How do you grip a protein surface crowded with arginines? Their charged tips favor water or an acidic partner, while their long stems, and the leucine and valine nearby, favor nonpolar company. Exposed backbone adds a demand for well-aimed hydrogen bonds. That is the problem facing a nanobody at this site on a BON domain-containing protein from Planctomycetota.

The target sequence, possibly just one domain of the protein: MLGKQGIPDKVLQKKVNQRLVRAGLGSGCSIAATVRNGQVTLSGMLQRDNQRRAVLRAASGVDGVKQVVDQLKVQIRKTYGKG

The starting nanobody: QVQLAESGGGLVQPGGSLRLSCSASGGTSSIAIAGWYRQAPGKQRELVASIFWKVLDITNYADSVKGRFTISRDNVEKRVYLEMNNLKPEDTAVYYCNAESHDGNYWGQGTQVTVSS

Predicted starting complex, target first:
Amino acid sequence: MLGKQGIPDKVLQKKVNQRLVRAGLGSGCSIAATVRNGQVTLSGMLQRDNQRRAVLRAASGVDGVKQVVDQLKVQIRKTYGKG
Amino acid sequence: QVQLAESGGGLVQPGGSLRLSCSASGGTSSIAIAGWYRQAPGKQRELVASIFWKVLDITNYADSVKGRFTISRDNVEKRVYLEMNNLKPEDTAVYYCNAESHDGNYWGQGTQVTVSS
């Protein structure tokens, strides 16, 4: 199915979105992926920095993706008792 | 399917340098992360360094090699490199190239690095 090049961005978008759902990040993360000419830009908020690897791996592993641009941020949500 | 082949291992004196190379072929467009692992006799295989295949400038290193080893990649030639400087006897191991893809992890056959005077 997937060729060496020329995979439509819409197809890549769906595949990337499916992989991100399966990465199991939970409701505390808000991730958006946009695809242009095989380049995937990932933006949004992670709960913990150790989730970044899984998100980047999920997007990077899609056949036909040429580059992933990491614009993910990590939110440290809780300031306990002092702030 | 991804096939990996390592080269560049050998015998070197303490303080010396080696450059390992890994050639990737087959379904390389699905590689997400490439890396180097090593295994010394009687020890578990351990991560040495990894690099994202499609994300610029994201690398990871074992603490024991930081500042001495450098991982890099060439997506055009489909190669991953490990520059090893200031080598120590404790770096002696078989070094394996690794590729993480959506359908599994792939390994090379390994290349021996021996650091001995």

All structures here are computed, as is every verdict on whether a change strengthens, weakens or maintains binding; nothing is measured. Numbering runs sequentially along each chain, without an antibody scheme. Every change is made in the binder, on the best design so far, called the current lead.

What happens when His102 goes to Asn? This histidine, in the binder's CDR3 loop, rests against target Arg19.

Result: The change is predicted to be helpful, and the mutant becomes the current lead. Asn102 sits against target Gly61 and hydrogen-bonds to its backbone. Glycine leaves the main chain accessible, which probably suits a short amide.

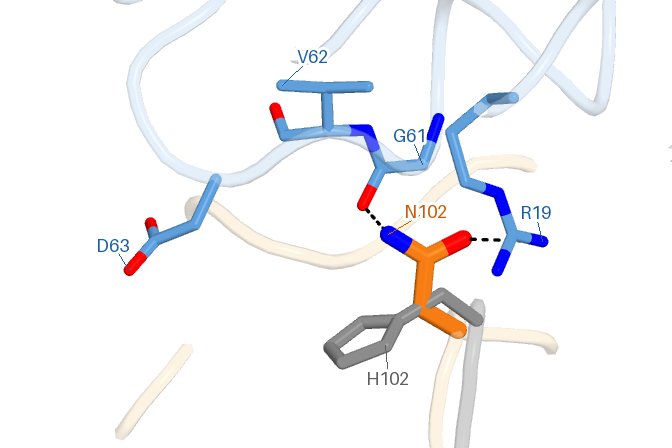
His102 to Asn, with the old side chain gray, the new one orange, and target residues, including Arg19 and Gly61, blue. Dashes in these pictures mark polar contacts in a single prediction; the discussion ignores those that don't recur across predictions.

How does Ser30 to Tyr fare in CDR1? The serine only grazes target Ser60, Gly61 and Asp63.

Result: It is predicted to be harmful and is dropped. Tyr30 lies against target Asp63 and hydrogen-bonds to it, so the contacts alone do not explain the setback.

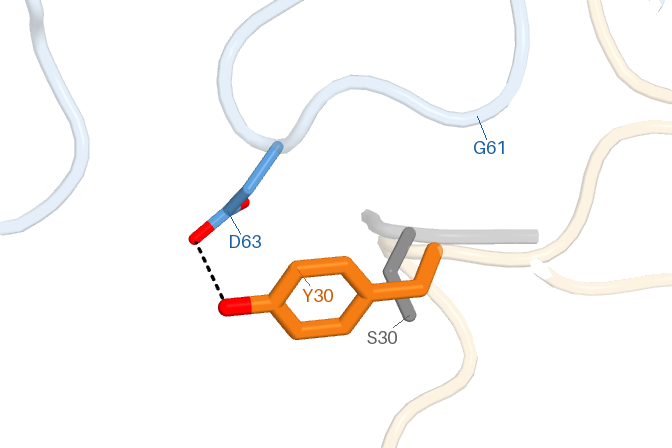
Ser30 to Tyr, near target Gly61 and Asp63.

What does one more methylene do, taking Asn102 to Gln? The asparagine holds the backbone of target Gly61.

Result: The longer amide is predicted to be harmful, so Asn102 stays. Gln102 hydrogen-bonds to target Arg19 instead, suggesting that it overshoots the backbone site.

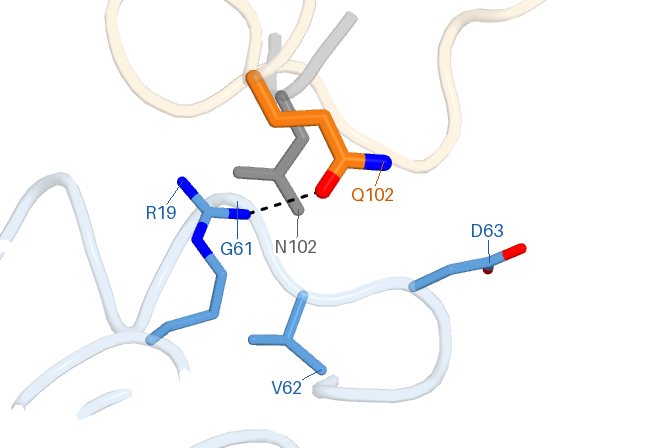
Asn102 to Gln, with target Arg19 and Gly61.

What about Val55 to Tyr in CDR2? The valine nestles against target Leu56 and Val68.

Result: This is predicted to be very harmful, and valine remains. The mutant cannot be placed reliably on the target. A likely reason is that the ring is too bulky for this nonpolar spot.

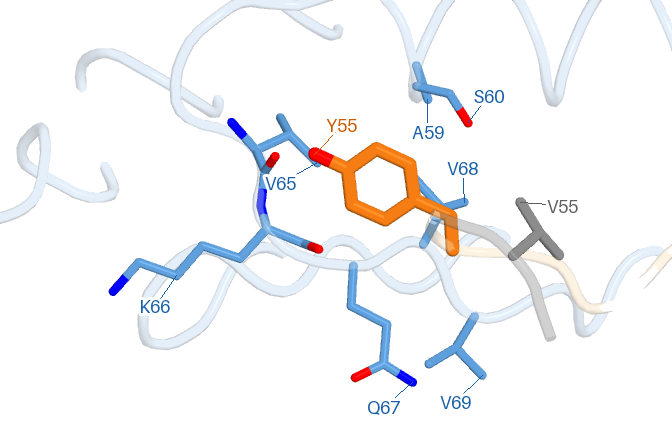
Val55 to Tyr, overlaid on the earlier design's pose, near target Ser60 and Val68.

How do Ile58 to Lys and Ser101 to Thr work together? Ile58, in CDR2, brushes target Leu56 and Asp70, while the backbone of Ser101, in CDR3, hydrogen-bonds to target Arg57.

Result: The pair is predicted to be helpful, and both join the current lead. Lys58 leans on target Leu56, close to the like charge of Arg52, and Thr101 has no lasting target contact. Later models show Lys58 in a salt bridge with target Asp70, a possible benefit, but neither change can be credited alone.

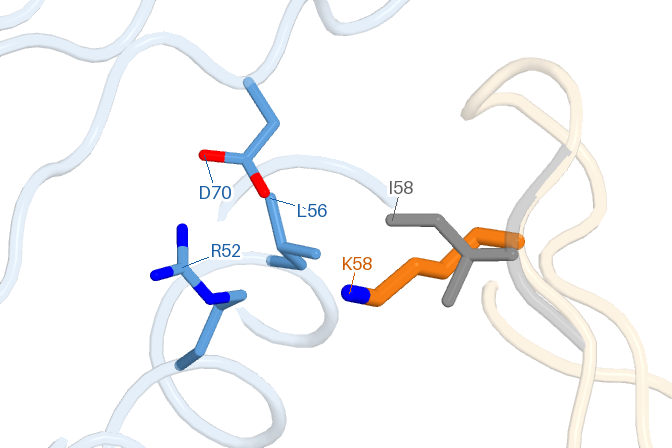
Ile58 to Lys, among target Arg52, Leu56 and Asp70.

What follows from changing Ile31 to Pro? This CDR1 residue has only a glancing contact with target Ser60.

Result: Proline is predicted to be harmful and is not kept. Its own contact is just as faint, but binder Lys54 no longer rests on target Lys66. Proline's constrained backbone may shift how the loops sit.

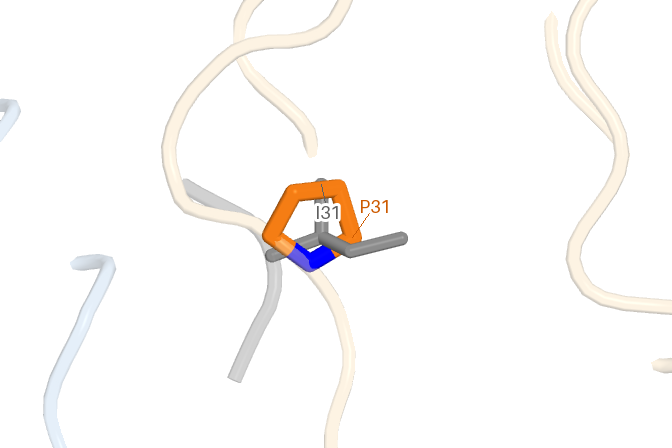
Ile31 to Pro, with no target residue close enough to draw.

Does it matter if the binder's Leu56 goes to Asn? The leucine, in CDR2, skims target Gln67 and Val68.

Result: The swap is predicted to be helpful and is carried forward. Asn56 skims the same residues, so contacts offer no explanation. Perhaps a polar group is more comfortable at the interface's edge.

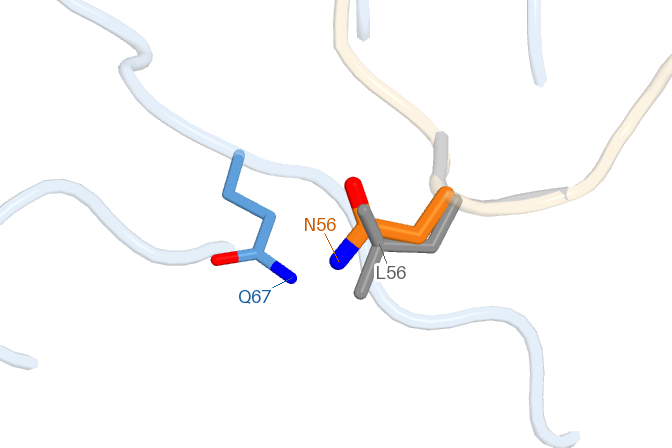
Binder Leu56 to Asn, beside target Gln67.

What if Ser30 to Tyr comes with Ala34 to Met? In CDR1, Ser30 now just reaches target Gly61, and Ala34 has no consistent target contact.

Result: Together they are predicted to be harmless but no gain, so the current lead stands. Tyr30 meets target Asp63 and Met34 stays unengaged, while binder Ile33 and Asn102 lose their packing against target Arg53 and Gly61, respectively. Either Met34 or the changes adopted in between could explain why tyrosine is now tolerated.

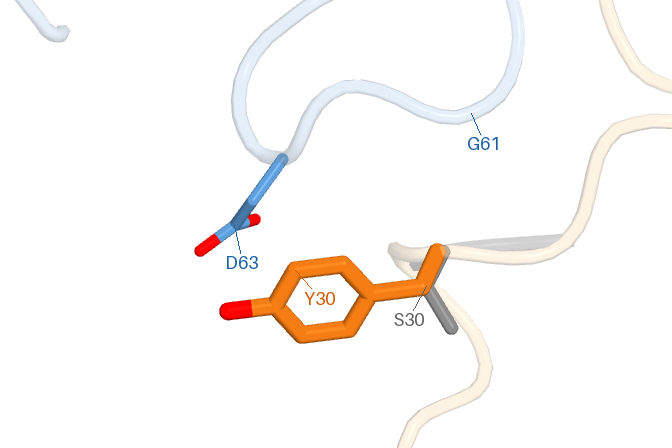
Ser30 to Tyr, alongside target Gly61 and Asp63.

How does the interface respond to Phe52 to Ser? This CDR2 ring lies across target Arg53, Leu56 and Arg57.

Result: The change is predicted to be very harmful, and Phe52 stays. Serine keeps no stable hold on the target, and binder Ile33 loses target Arg53, although binder Lys54 picks up target Gln67. The ring probably supplies a broad surface for the leucine and arginines that serine cannot replace.

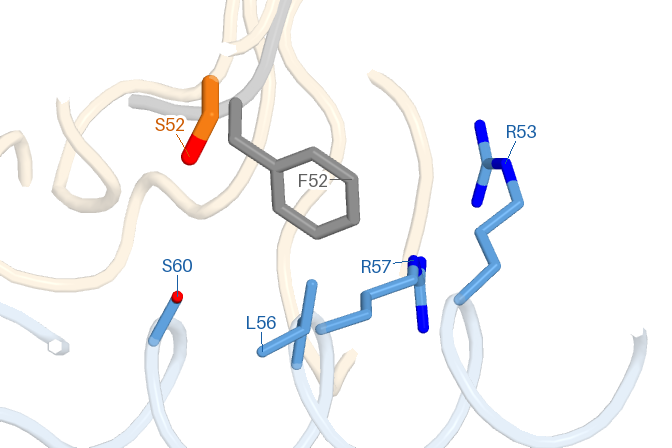
Phe52 to Ser, facing target Arg53, Leu56 and Arg57.

What does a negative charge do in CDR1, with Ser29 to Asp? The serine hydrogen-bonds to target Asp63.

Result: It is predicted to be harmless, without displacing the current lead. Asp29 forms a salt bridge with target Lys4 and a hydrogen bond to the backbone of target Gly64, but also presses against the negative Asp63. Attraction and repulsion may roughly cancel.

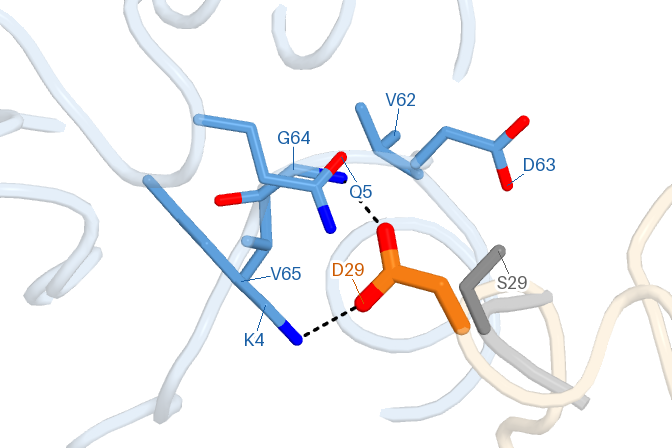
Ser29 to Asp, with target Lys4, Asp63 and Gly64.

And a charge reversal in CDR3, Glu100 to Lys? The glutamate forms salt bridges with target Arg53 and Arg57.

Result: The reversal is predicted to be strongly harmful and is rejected. Lys100 still touches target Arg57, and binder Lys54 gains contact with target Gln67, but the salt bridges vanish. Trading attraction for repulsion beside the arginines is the likely cost.

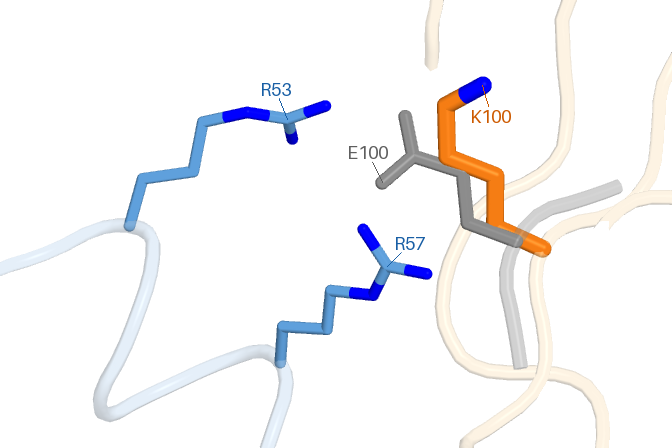
Glu100 to Lys, opposite target Arg53 and Arg57.

What comes of turning Asn56 to Asp? The binder's asparagine makes only marginal contact with target Gln67 and Val68.

Result: This one is predicted to be harmless, about level with the current lead, which keeps Asn56. Aspartate hydrogen-bonds to target Gln67, but such a peripheral bond may offer little over bonding to water.

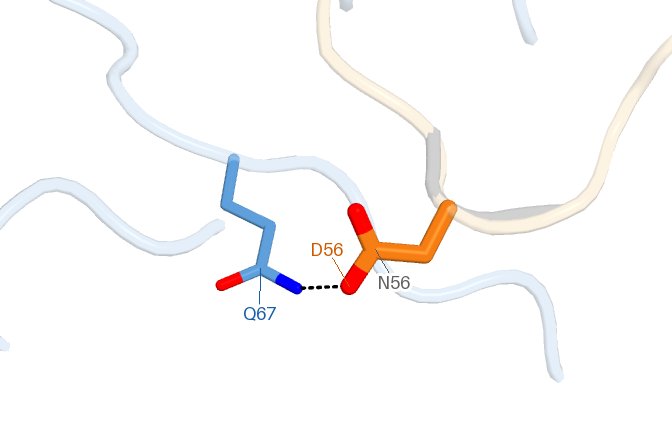
Asn56 to Asp, next to target Gln67.

How is Ala32 to Leu received? This small CDR1 side chain tucks against target Arg57 and Ser60.

Result: Leucine is predicted to be harmless, though no improvement, and alanine stays. Leu32 keeps those contacts and adds target Gly61. Meanwhile, binder Ser29 loses its hydrogen bond to target Asp63, binder Ile33 leaves target Arg53, and binder Lys54 lets go of the target's Val62 backbone. The local gain seems to be offset elsewhere.

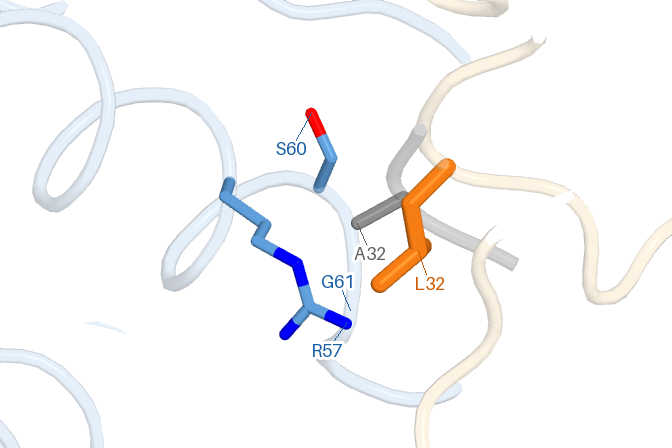
Ala32 to Leu, against target Arg57, Ser60 and Gly61.

Does the type of positive group matter, as in Lys58 to Arg? In the current lead, the lysine touches target Asp70 and forms a salt bridge with it, near target Arg52.

Result: The exchange is predicted to be harmless, and with no advantage, Lys58 remains. Arg58 preserves the bridge, stays near Arg52 and rests on target Leu56, while binder Lys54 gains target Gln67. Either positive group appears to serve.

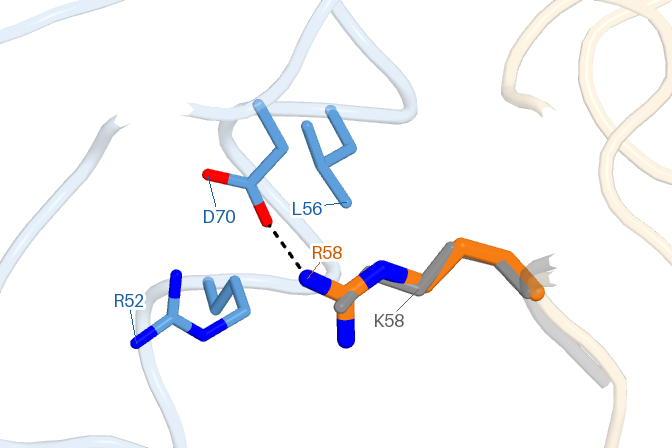
Lys58 to Arg, with target Arg52, Leu56 and Asp70.

What is the effect of Lys54 to Phe in CDR2? The lysine hydrogen-bonds to the backbone of target Ser60, Val62 and Val65, and lies along Ser60, Val65 and Lys66. Its own backbone pairs with that of target Val68.

Result: Phenylalanine is predicted to be very harmful, so lysine is retained. The packing and backbone pairing survive, and target Gln67 joins in, but the side-chain hydrogen bonds disappear. Lysine's ammonium tip probably satisfies a cluster of carbonyl oxygens at the end of the target helix.

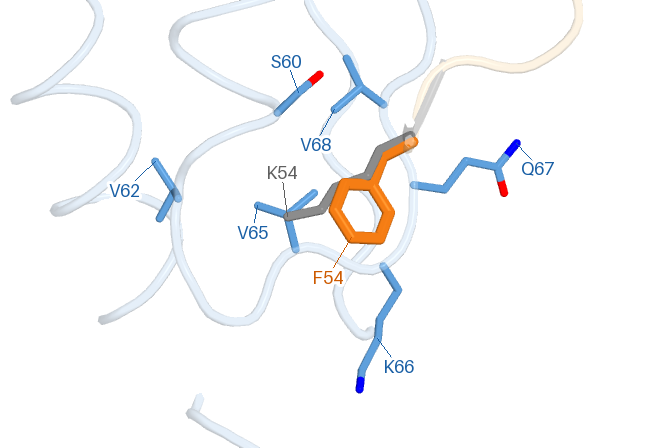
Lys54 to Phe, amid target Ser60, Val62, Val65 and Val68.

Where does Phe52 to Gly leave the design? The phenylalanine covers target Arg53, Leu56 and Arg57.

Result: Removing the side chain is predicted to be very harmful, and the mutant is discarded. No trustworthy bound arrangement emerges. As with serine, losing the ring's packing is the likely cause.

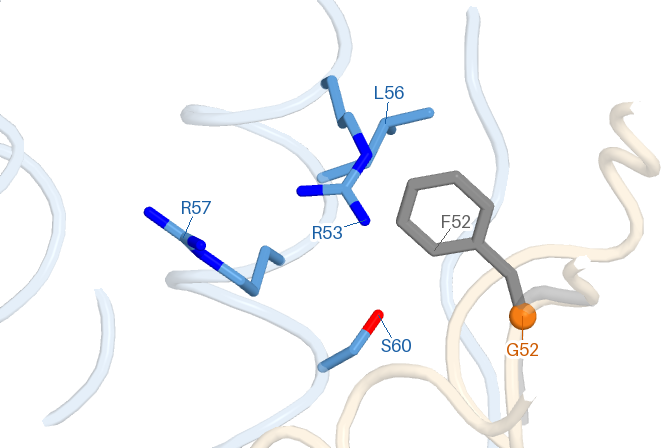
Phe52 to Gly, superimposed on the earlier design's pose, with target Arg53, Leu56 and Arg57.

What about Ser29 to Leu together with Glu100 to Arg? Ser29 hydrogen-bonds to target Asp63, and Glu100 pairs with target Arg53 and Arg57.

Result: The combination is predicted to be severely harmful, and neither change is kept. Its position on the target is uncertain. The earlier lysine mutant makes the positive charge at 100 a suspect, but Leu29 may contribute.

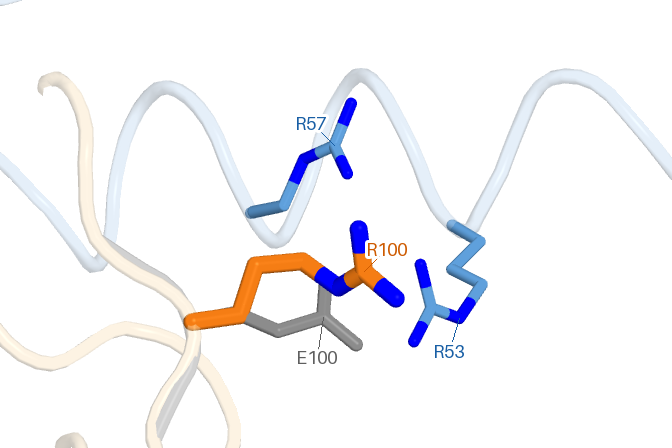
Glu100 to Arg, laid onto the earlier design's pose, by target Arg53 and Arg57.

How do Lys54 to His and Asn102 to Gly play out? Lys54 bonds to the target backbone at Ser60, Val62 and Val65. Asn102 now touches target Arg19 and Gly61 and bonds to the backbone of Ala58 and Gly61.

Result: The pair is predicted to be harmful, leaving the current lead in place. His54 retains the packing and the backbone pairing with target Val68, and adds Gln67, while the Gly102 backbone bonds to target Arg19. Both original side chains' hydrogen bonds are gone, so either loss could be responsible.

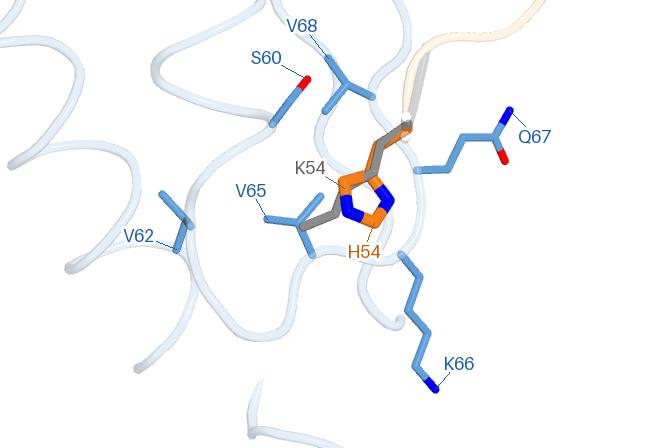
Lys54 to His, near target Ser60, Val62, Val65 and Val68.

What does an added hydroxyl do, taking Ala32 to Ser? The alanine's methyl meets target Arg57 and Ser60.

Result: Serine is predicted to be harmful, and Ala32 stays. The same target residues remain in contact. Since leucine is tolerated, the cost may lie in partly burying a polar group.

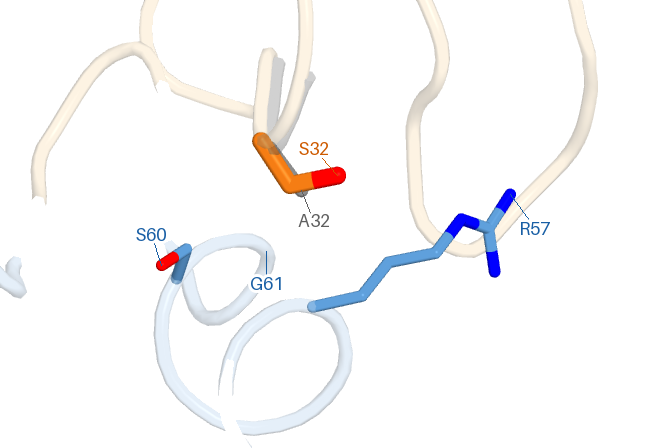
Ala32 to Ser, beside target Arg57, Ser60 and Gly61.

The best design overall carries Leu56 to Asn, Ile58 to Lys, Ser101 to Thr and His102 to Asn. It is predicted to be far better than the starting nanobody, and its interface is modelled with confidence.

Its sequence: QVQLAESGGGLVQPGGSLRLSCSASGGTSSIAIAGWYRQAPGKQRELVASIFWKVNDKTNYADSVKGRFTISRDNVEKRVYLEMNNLKPEDTAVYYCNAETNDGNYWGQGTQVTVSS

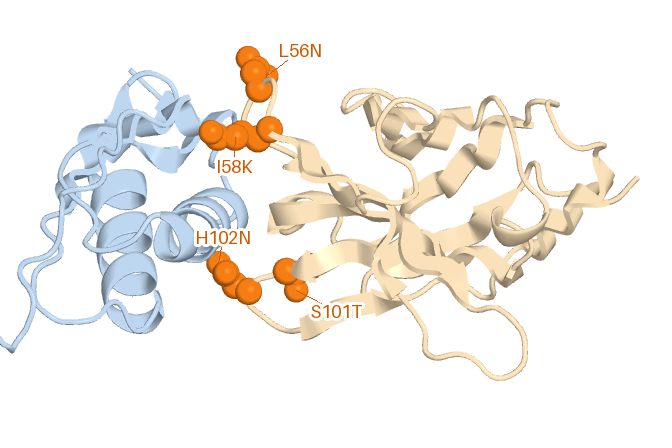
The whole final complex, with the target pale blue, the binder pale orange and the side chains that differ from the start as orange spheres.

So what does this target want from a binder? The predictions favor an acidic Glu100 facing target Arg53 and Arg57, an aromatic Phe52 across those arginines and target Leu56, and Lys54 donating hydrogen bonds to the target backbone at Ser60, Val62 and Val65. Around these anchors, they favor a compact Val55, a nonpolar residue at 32, and a short amide at 102 that reaches the backbone of target Gly61. At the binder's edge, Asn or Asp suits position 56, and Lys or Arg at 58 can pair with target Asp70, although the gain there is seen only alongside Thr101.

The same predictions argue against a positive charge at binder position 100, a tiny residue at 52, rings at 54 or 55, proline at 31, serine at 32 and a longer amide at 102. Extra contacts from positions 29, 30 and 32 bring no predicted gain, so weigh any new contact against what it disturbs.